# A minibinder on the helices of FliS

An arginine stood out on the flagellar secretion chaperone FliS from Alphaproteobacteria: it shared a helix with two acidic residues, and the starting minibinder placed an arginine of its own against it. All structures and outcomes here were computed, and none was confirmed by experiment.

Target sequence: MSNGEKLDSLFLVDNKEATVGAINNIKKIIKLTLDQIEQLKSEKVHNSKSIELCQNTIKNLYMLINTIDKERNTTISKDLDYLYKHCLFAVVRVRDHKDFDFLDGCIQILSDITEGWDRVGSAVKKAPAFG

Starting binder: PPPRLLRIIRRGRRMRREIEALRAAGASDEEVEERMEEMIEEVEEEFPSDDEEELVIIFIAFLYN

This is the structural model for those sequences.
């Protein structure tokens, strides 16, 4: 089997448009979350505005956690859940303890995860559709 | 050590960079394909898992996209 045929069979999905759309929505939420975390890091303040920013960031992280298909209970889905929850912990540290030390880790985690979604989304987009 | 999924993503990035370098050095399509197959075998050994198909999907996505 050629590499092209292998790629096609691996990324064949029932509803390609819906799958690409879902991946794009996930990437948009991660981008917003990254922007919020960058702002928390750069301003490095603890006031009512930064607490509200933390709350909005936490909301977005819960949205990301809720995108994970827990029914599959795969190693990859568990890994992803763990990483999003680590980011959640890091933002809660800012909100509740004025602790900004974990934010660089979140930025790295979310940036790497975005690249993973980019690659998979591109592969799904290029694969042939089936019924 | 970094969490497993981050190691997987970062290995995929490195594999892609290696293939890009191989093509830039003038490797034939056959040589590139052979190297890709070797790398898939290497990562299957490095990251053993009950969900091997899901793992391979990630690495293939990096190599071809």
């Amino acid at each position: 089997m050629s590499n092209g045929e292998k790629l096609d069979s691996l990324f064949l999905v029932d509803n390609k448009e819906a799958t690409v759309g879902a991946i794009n929505n996930i990437k948009k939420i991660i981008k917003l979350t990254l922007d919020q975390i960058e702002q928390l890091k750069s301003e490095k303040v603890h006031n009512s505005k930064s607490i509200e920013l933390c709350q909005n960031t936490i909301k977005n992280l819960y949205m990301l956690i809720n995108t994970i298909d827990k029914e599959r209970n795969t190693t990859i889905s568990k890994d992803l859940d763990y990483l999003y929850k680590h980011c959640l912990f890091a933002v809660v540290r800012v909100r509740d303890h004025k602790d900004f030390d974990f934010l660089d880790g979140c930025i790295q985690i979310l940036s790497d995860i975005t690249e993973g979604w980019d690659r998979v989304g591109s592969a799904v987009k290029k694969a042939p559709a089936f019924g | 050590p970094p969490p497993r999924l981050l190691r997987i993503i970062r290995r995929g990035r490195r594999m892609r960079r290696e293939i890009e370098a191989l093509r830039a050095a003038g490797a034939s399509d056959e040589e590139v394909e052979e190297r890709m197959e070797e790398m898939i075998e290497e990562v299957e050994e490095e990251f053993p898992s009950d969900d091997e198909e899901e793992l391979v999907i990630i690495f293939i996505a990096f190599l071809y996209n």

That target residue was Arg119, touched by binder Arg16, Ala61 and Phe62. On the binder's first helix, Arg10 and Arg13 met the target's acidic patch, Asp112 and Glu115, while Leu5 and Leu6 covered a largely nonpolar surface around target Leu83. The binder's third helix reached from target Thr74 toward Lys126. Each trial altered the working design, meaning the best binder so far.

## The charged contacts and the third helix

Trial 1, Arg4→Glu/Ile58→Thr/Tyr64→Phe, ranked far lower than the start. Arg4 had formed a salt bridge with target Asp79, Ile58 had rested on target Ile76, and Tyr64 on target Asn3 and Leu7. The variant could not be placed reliably. Charge repulsion and lost hydrophobic contact were plausible but inseparable causes.

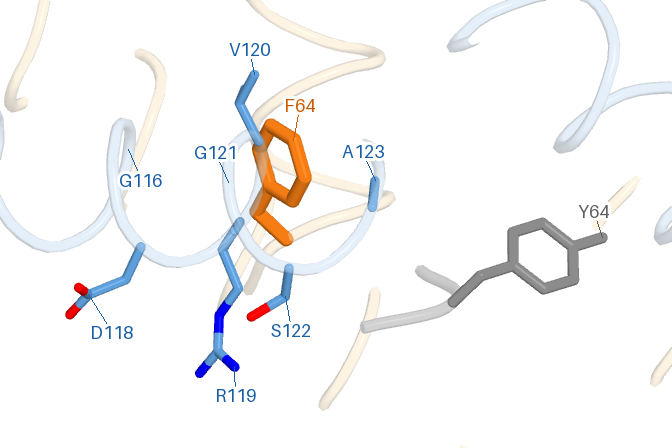
Tyr64→Phe overlaid on the earlier pose near target Arg119, Val120 and Ala123, with the old side chain gray, the new one orange and target residues blue. Only one of the repeated predictions is pictured each time, with dashes for its possible hydrogen bonds; the text goes by what most predictions agree on, which may be fewer bonds.

In trial 2, Arg13→Lys was predicted to impair binding. Lysine kept the salt bridges to target Asp112 and Glu115, although binder Leu5 lost touch with target Ile76. Charge alone therefore seemed insufficient; arginine's broad guanidinium group may have spanned the acids better.

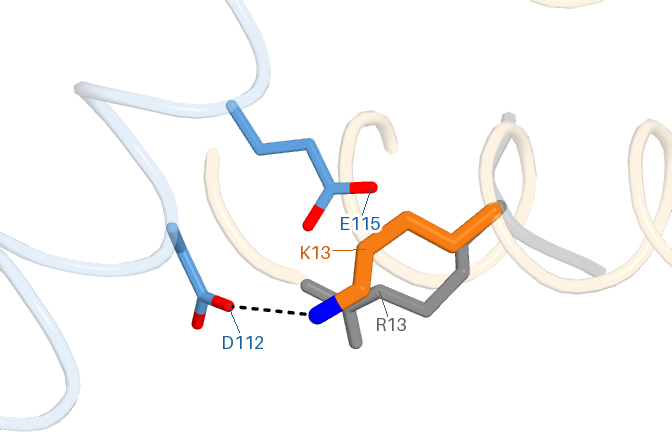
Arg13→Lys beside target Asp112 and Glu115.

Trial 3, Glu54→Asp/Ile57→Gly/Tyr64→Arg, ranked higher and became the working design. Glu54 had touched target Thr74 and Ile76, whereas the shorter Asp54 formed a salt bridge with target Arg72. Gly57 gave up most of the contact with target Leu10 and Phe11, and the backbone of Arg64 hydrogen-bonded to target Lys126. The new polar contacts may have outweighed the lost packing, but no substitution could be credited individually.

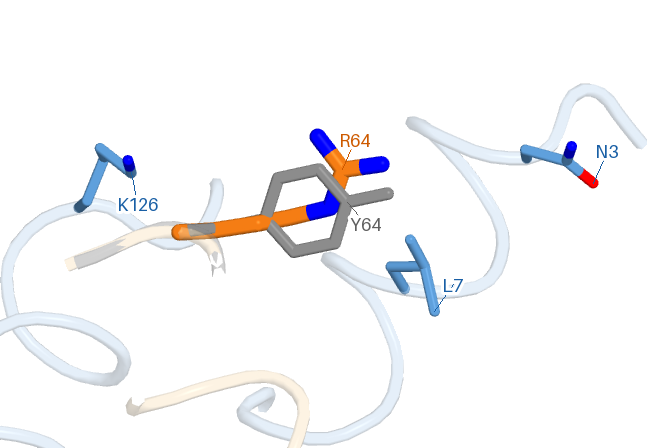
Tyr64→Arg with target Asn3, Leu7 and Lys126.

Glu53→Met/Ile60→Arg/Asn65→Leu, in trial 4, was computed to be strongly unfavorable. Positions 53 and 60 lost their hold on target Leu10 and Leu7, respectively. Asn65 had engaged target Arg119, Ser122, Ala123 and Lys126, but leucine only grazed Lys126, and the binder shifted. Putting charge at a hydrophobic contact and removing a polar terminal side chain may both have contributed.

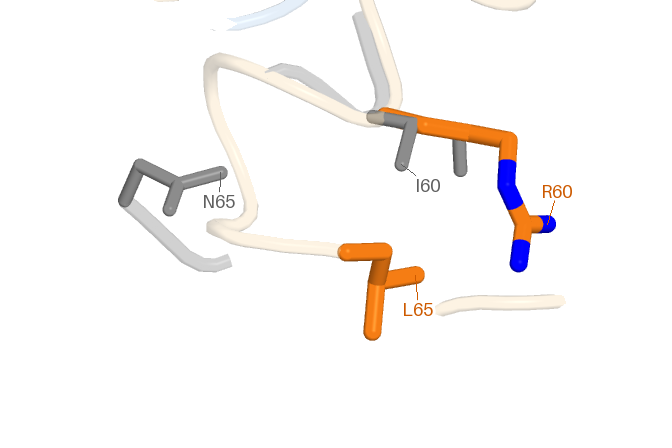
Asn65→Leu and Ile60→Arg, with the old binder overlaid on the new pose.

## The leucine patch and the binder's C-terminal end

Trial 5 combined Leu5→Ile/Arg13→Gln/Ile58→Phe and ranked far lower. Leu5 had nestled among target Ile76, Asp79, Leu80 and Leu83, with binder Ile58 also against Ile76. No trustworthy complex emerged. Altered branching and added bulk could have spoiled that fit, while neutral glutamine could not replace Arg13's salt bridges.

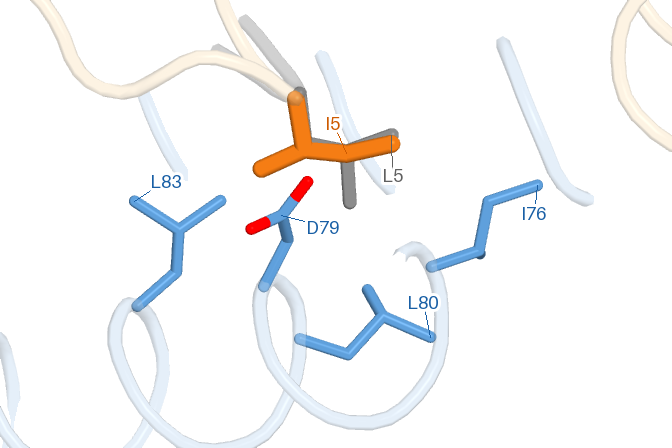
Leu5→Ile among target Ile76, Asp79, Leu80 and Leu83.

In trial 6, Leu6→Val/Asp54→Leu/Arg64→Ile was predicted to impair binding severely. The binder's placement became uncertain. Valine may have been too short to reproduce Leu6's contacts with target Leu83, Ile109 and Asp112, and Leu54 had no charge to offer target Arg72.

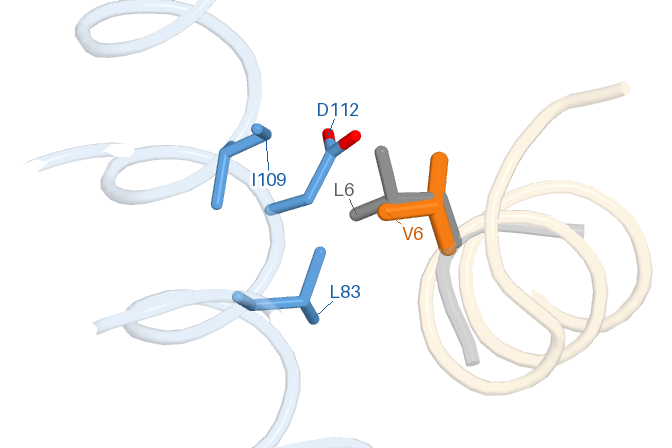
Leu6→Val with target Leu83, Ile109 and Asp112.

Arg64→Trp alone, in trial 7, was computed to be highly unfavorable. No dependable arrangement was found. Arg64's hydrogen bond to target Lys126 had used the binder's backbone, so it did not readily explain the result. Tyrosine had been accommodated here initially, suggesting trouble with tryptophan's size or shape more than with aromatic rings generally.

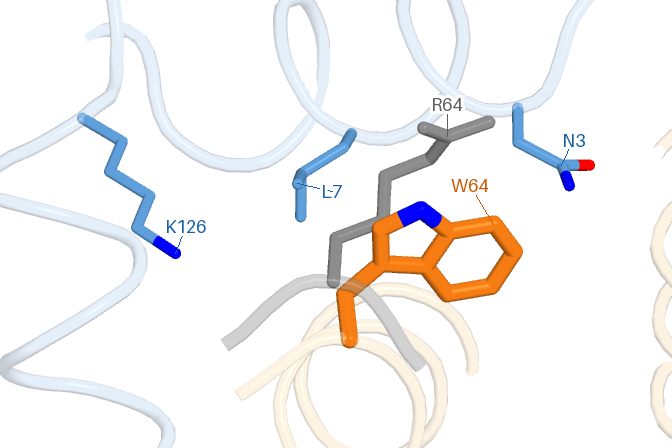
Arg64→Trp near target Asn3, Leu7 and Lys126.

Trial 8, Ile8→Pro/Glu53→Asp/Phe62→Thr, ranked far lower. Ile8 had only brushed target Ile76, Glu53 had touched target Leu10, and Phe62 had lain across target Glu115, Gly116 and Arg119. With no reliable structure, the causes remained conjectural: proline can disrupt a helix, and threonine could hardly cover the surface that a glycine leaves open for a ring.

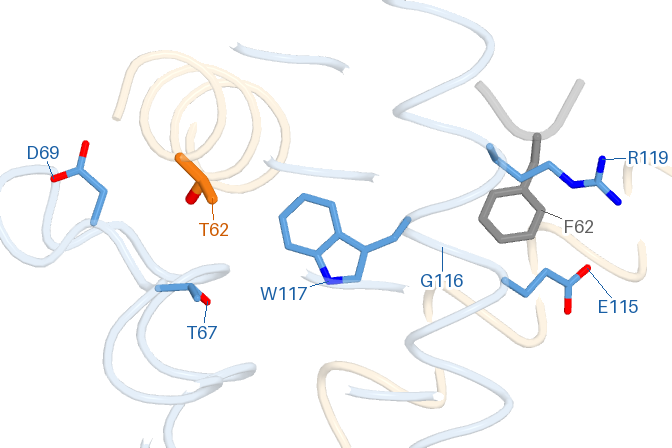
Phe62→Thr overlaid on the earlier pose near target Glu115, Gly116, Trp117 and Arg119.

## Along the first helix

Pro3→Thr/Arg16→His/Arg64→Lys was computed to be unfavorable in trial 9. Thr3 still met target Tyr82 and Leu83, and His16 still touched target Arg119, without the like-charge pairing. Lys64 kept the backbone bond to target Lys126 and lay against target Asn3 and Leu7. These largely preserved contacts did not explain the decline.

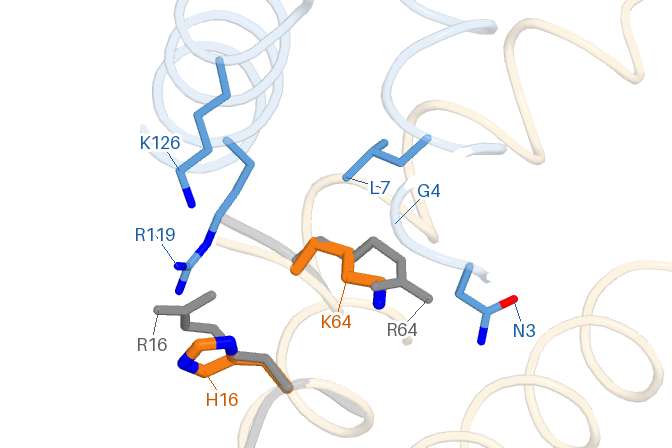
Arg64→Lys and Arg16→His with target Asn3, Leu7, Arg119 and Lys126.

Trial 10, Arg7→Gln, was predicted to improve binding and was carried forward. Neither side chain made a lasting contact with FliS, but the neighbors rearranged. Target Asp79 exchanged its salt bridge with binder Arg4 for hydrogen bonds to the backbone of Arg4 and Leu5, while Leu5 lost contact with target Ile76 and Leu83. The gain was probably indirect, perhaps because an aspartate suits the free amide groups at the start of a helix. Trial 4 had shown the same rearrangement, however, so it was no guarantee of improvement.

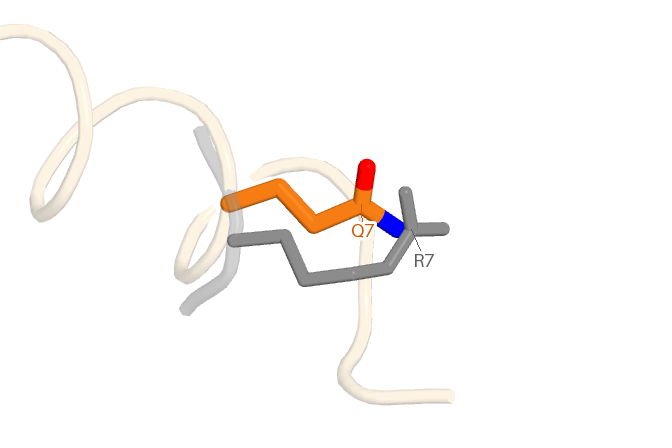
Arg7→Gln, with no target residue close enough to be drawn.

With Arg16→Tyr, trial 11 ranked far lower. Arg16 had leaned on target Arg119 despite their shared charge, and the tyrosine variant found no convincing placement. Arginines can stack their flat guanidinium groups, so the apparent repulsion may have concealed a useful contact.

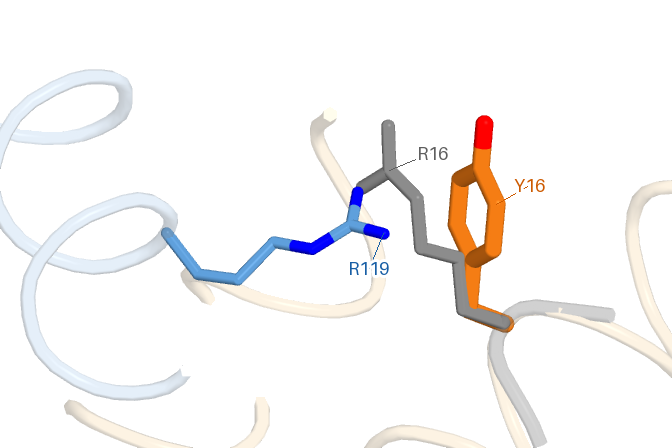
Arg16→Tyr beside target Arg119.

Trial 12, Arg4→Pro/Met15→Lys/Ile58→Val, was computed to be favorable and became the working design. Pro4 stayed against target Thr75 but lost the backbone bond to target Asp79. Position 15 remained out of steady contact, and Val58 only skimmed target Ile76. Elsewhere, binder Leu5 regained Ile76 and binder Asp51 added a hydrogen bond between its backbone and Thr75's, while binder Ile60 and Arg64 left target Leu7. Proline often suits a helix's first turn, although its contribution was not isolated.

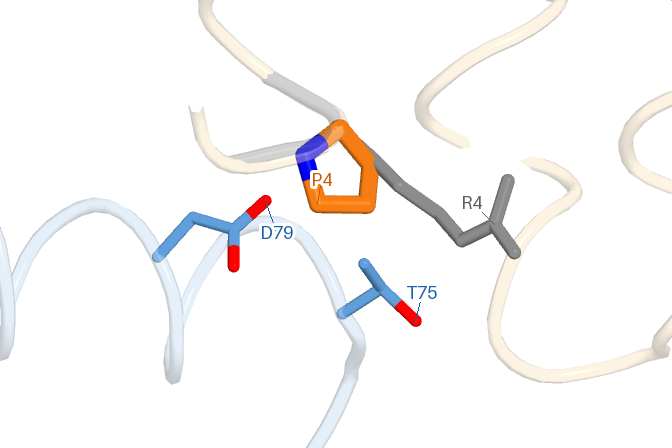
Arg4→Pro with target Thr75 and Asp79.

## Around target Ile76 and Arg119

In trial 13, Leu5→Trp/Asp54→His/Phe62→Lys was predicted to impair binding greatly. The complex could not be modelled with confidence. Tryptophan may have crowded Leu5's site by target Ile76 and Leu80, histidine removed the acid paired with target Arg72, and lysine replaced the ring beside target Arg119 with a positive charge.

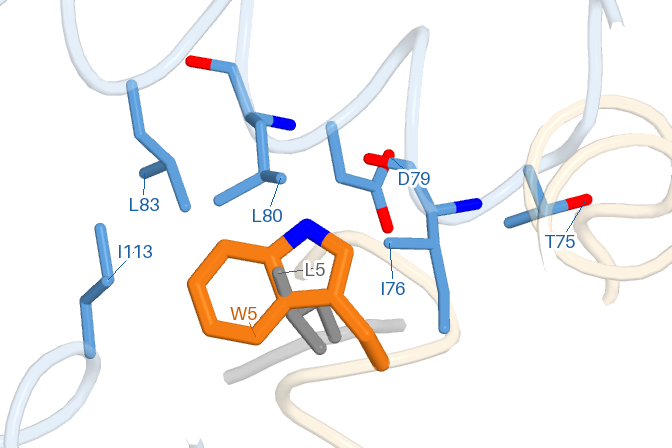
Leu5→Trp overlaid on the earlier pose among target Ile76, Asp79, Leu80 and Leu83.

Ile9→Met/Arg13→Ala/Asn65→Pro ranked lower in trial 14. Met9 kept target Asp112 and traded target Gly116 for Ile113. Ala13 lost the salt bridges to the acidic patch, and Pro65 exchanged contacts with target Arg119, Ser122 and Ala123 for a backbone bond to target Lys126. Given trial 2, losing Arg13 was a likely contributor.

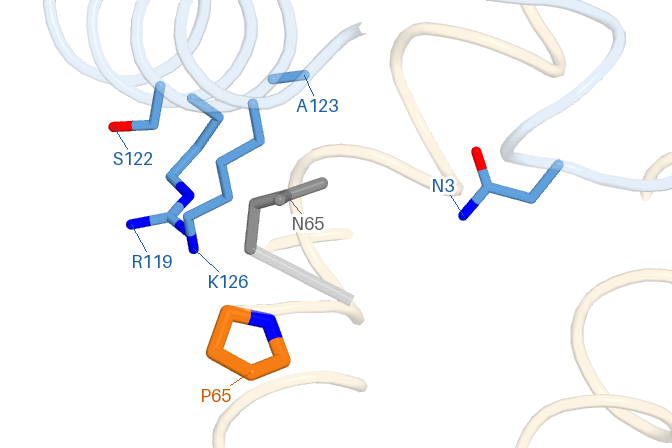
Asn65→Pro near target Arg119, Ser122, Ala123 and Lys126.

Trial 15, Pro4→Arg/Asp54→Pro/Gly57→Ile, ranked about level with the working design and was not kept. Pro54 lost the salt bridge to target Arg72, but Arg4 recovered its backbone bond to target Asp79 and Ile57 reached target Phe11. Binder Glu37 and Ile40 also picked up target Asn3 and Leu7. Gains and losses may have cancelled, suggesting that the Arg72 bridge was replaceable.

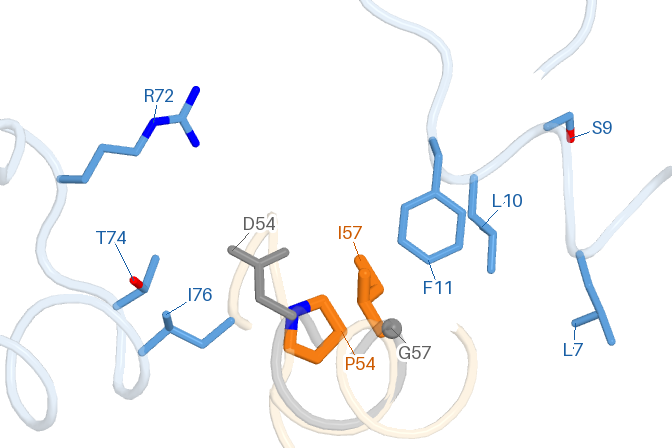
Asp54→Pro and Gly57→Ile with target Leu10, Phe11, Arg72 and Ile76.

In trial 16, Arg16→Leu was computed to be strongly unfavorable. Replacing the partner of target Arg119 again left no credible complex. Neither leucine nor tyrosine had stood in for arginine, and the histidine variant had also ranked lower, so arginine's reach, shape or charge probably mattered.

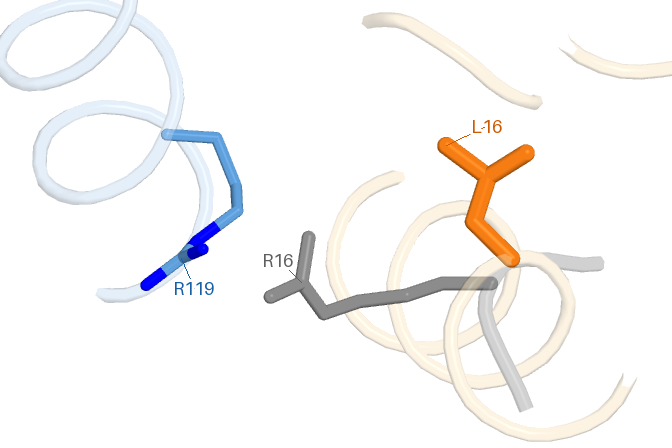
Arg16→Leu overlaid on the earlier pose beside target Arg119.

## The interface as a whole

The best design came from trial 12 and carried Arg4→Pro/Arg7→Gln/Met15→Lys/Glu54→Asp/Ile57→Gly/Ile58→Val/Tyr64→Arg. It ranked far higher than the start, with a confidently predicted interface.

Final binder: PPPPLLQIIRRGRRKRREIEALRAAGASDEEVEERMEEMIEEVEEEFPSDDEEDLVGVFIAFLRN

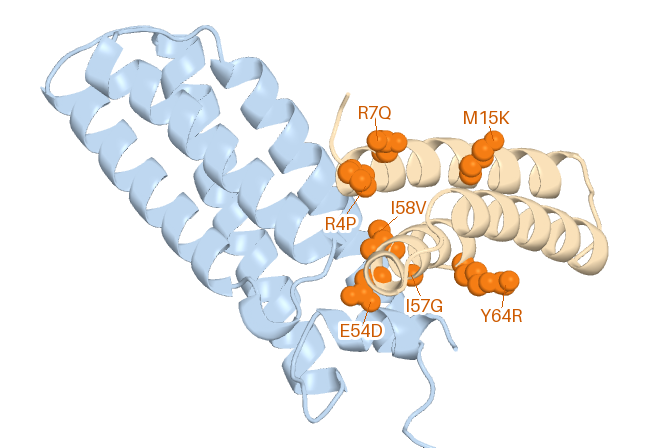
The final complex, with the target pale blue, the binder pale orange and side chains that differ from the start as orange spheres.

The predictions favored arginine at binder position 13, facing target Asp112 and Glu115, and at 16, against target Arg119. Binder Arg10 also paired with Asp112 but was never varied. Away from direct contact, glutamine was preferred to arginine at 7.

On the weaker evidence of combined substitutions, they favored leucines at 5 and 6 on the nonpolar patch, phenylalanine at 62 over target Gly116, and polar asparagine at 65. Positions 4, 54 and 57 allowed some alternatives. The predictions argued against tryptophan at 64, lysine at 13, and swapping Arg16 for tyrosine or leucine merely because it sat beside a like charge.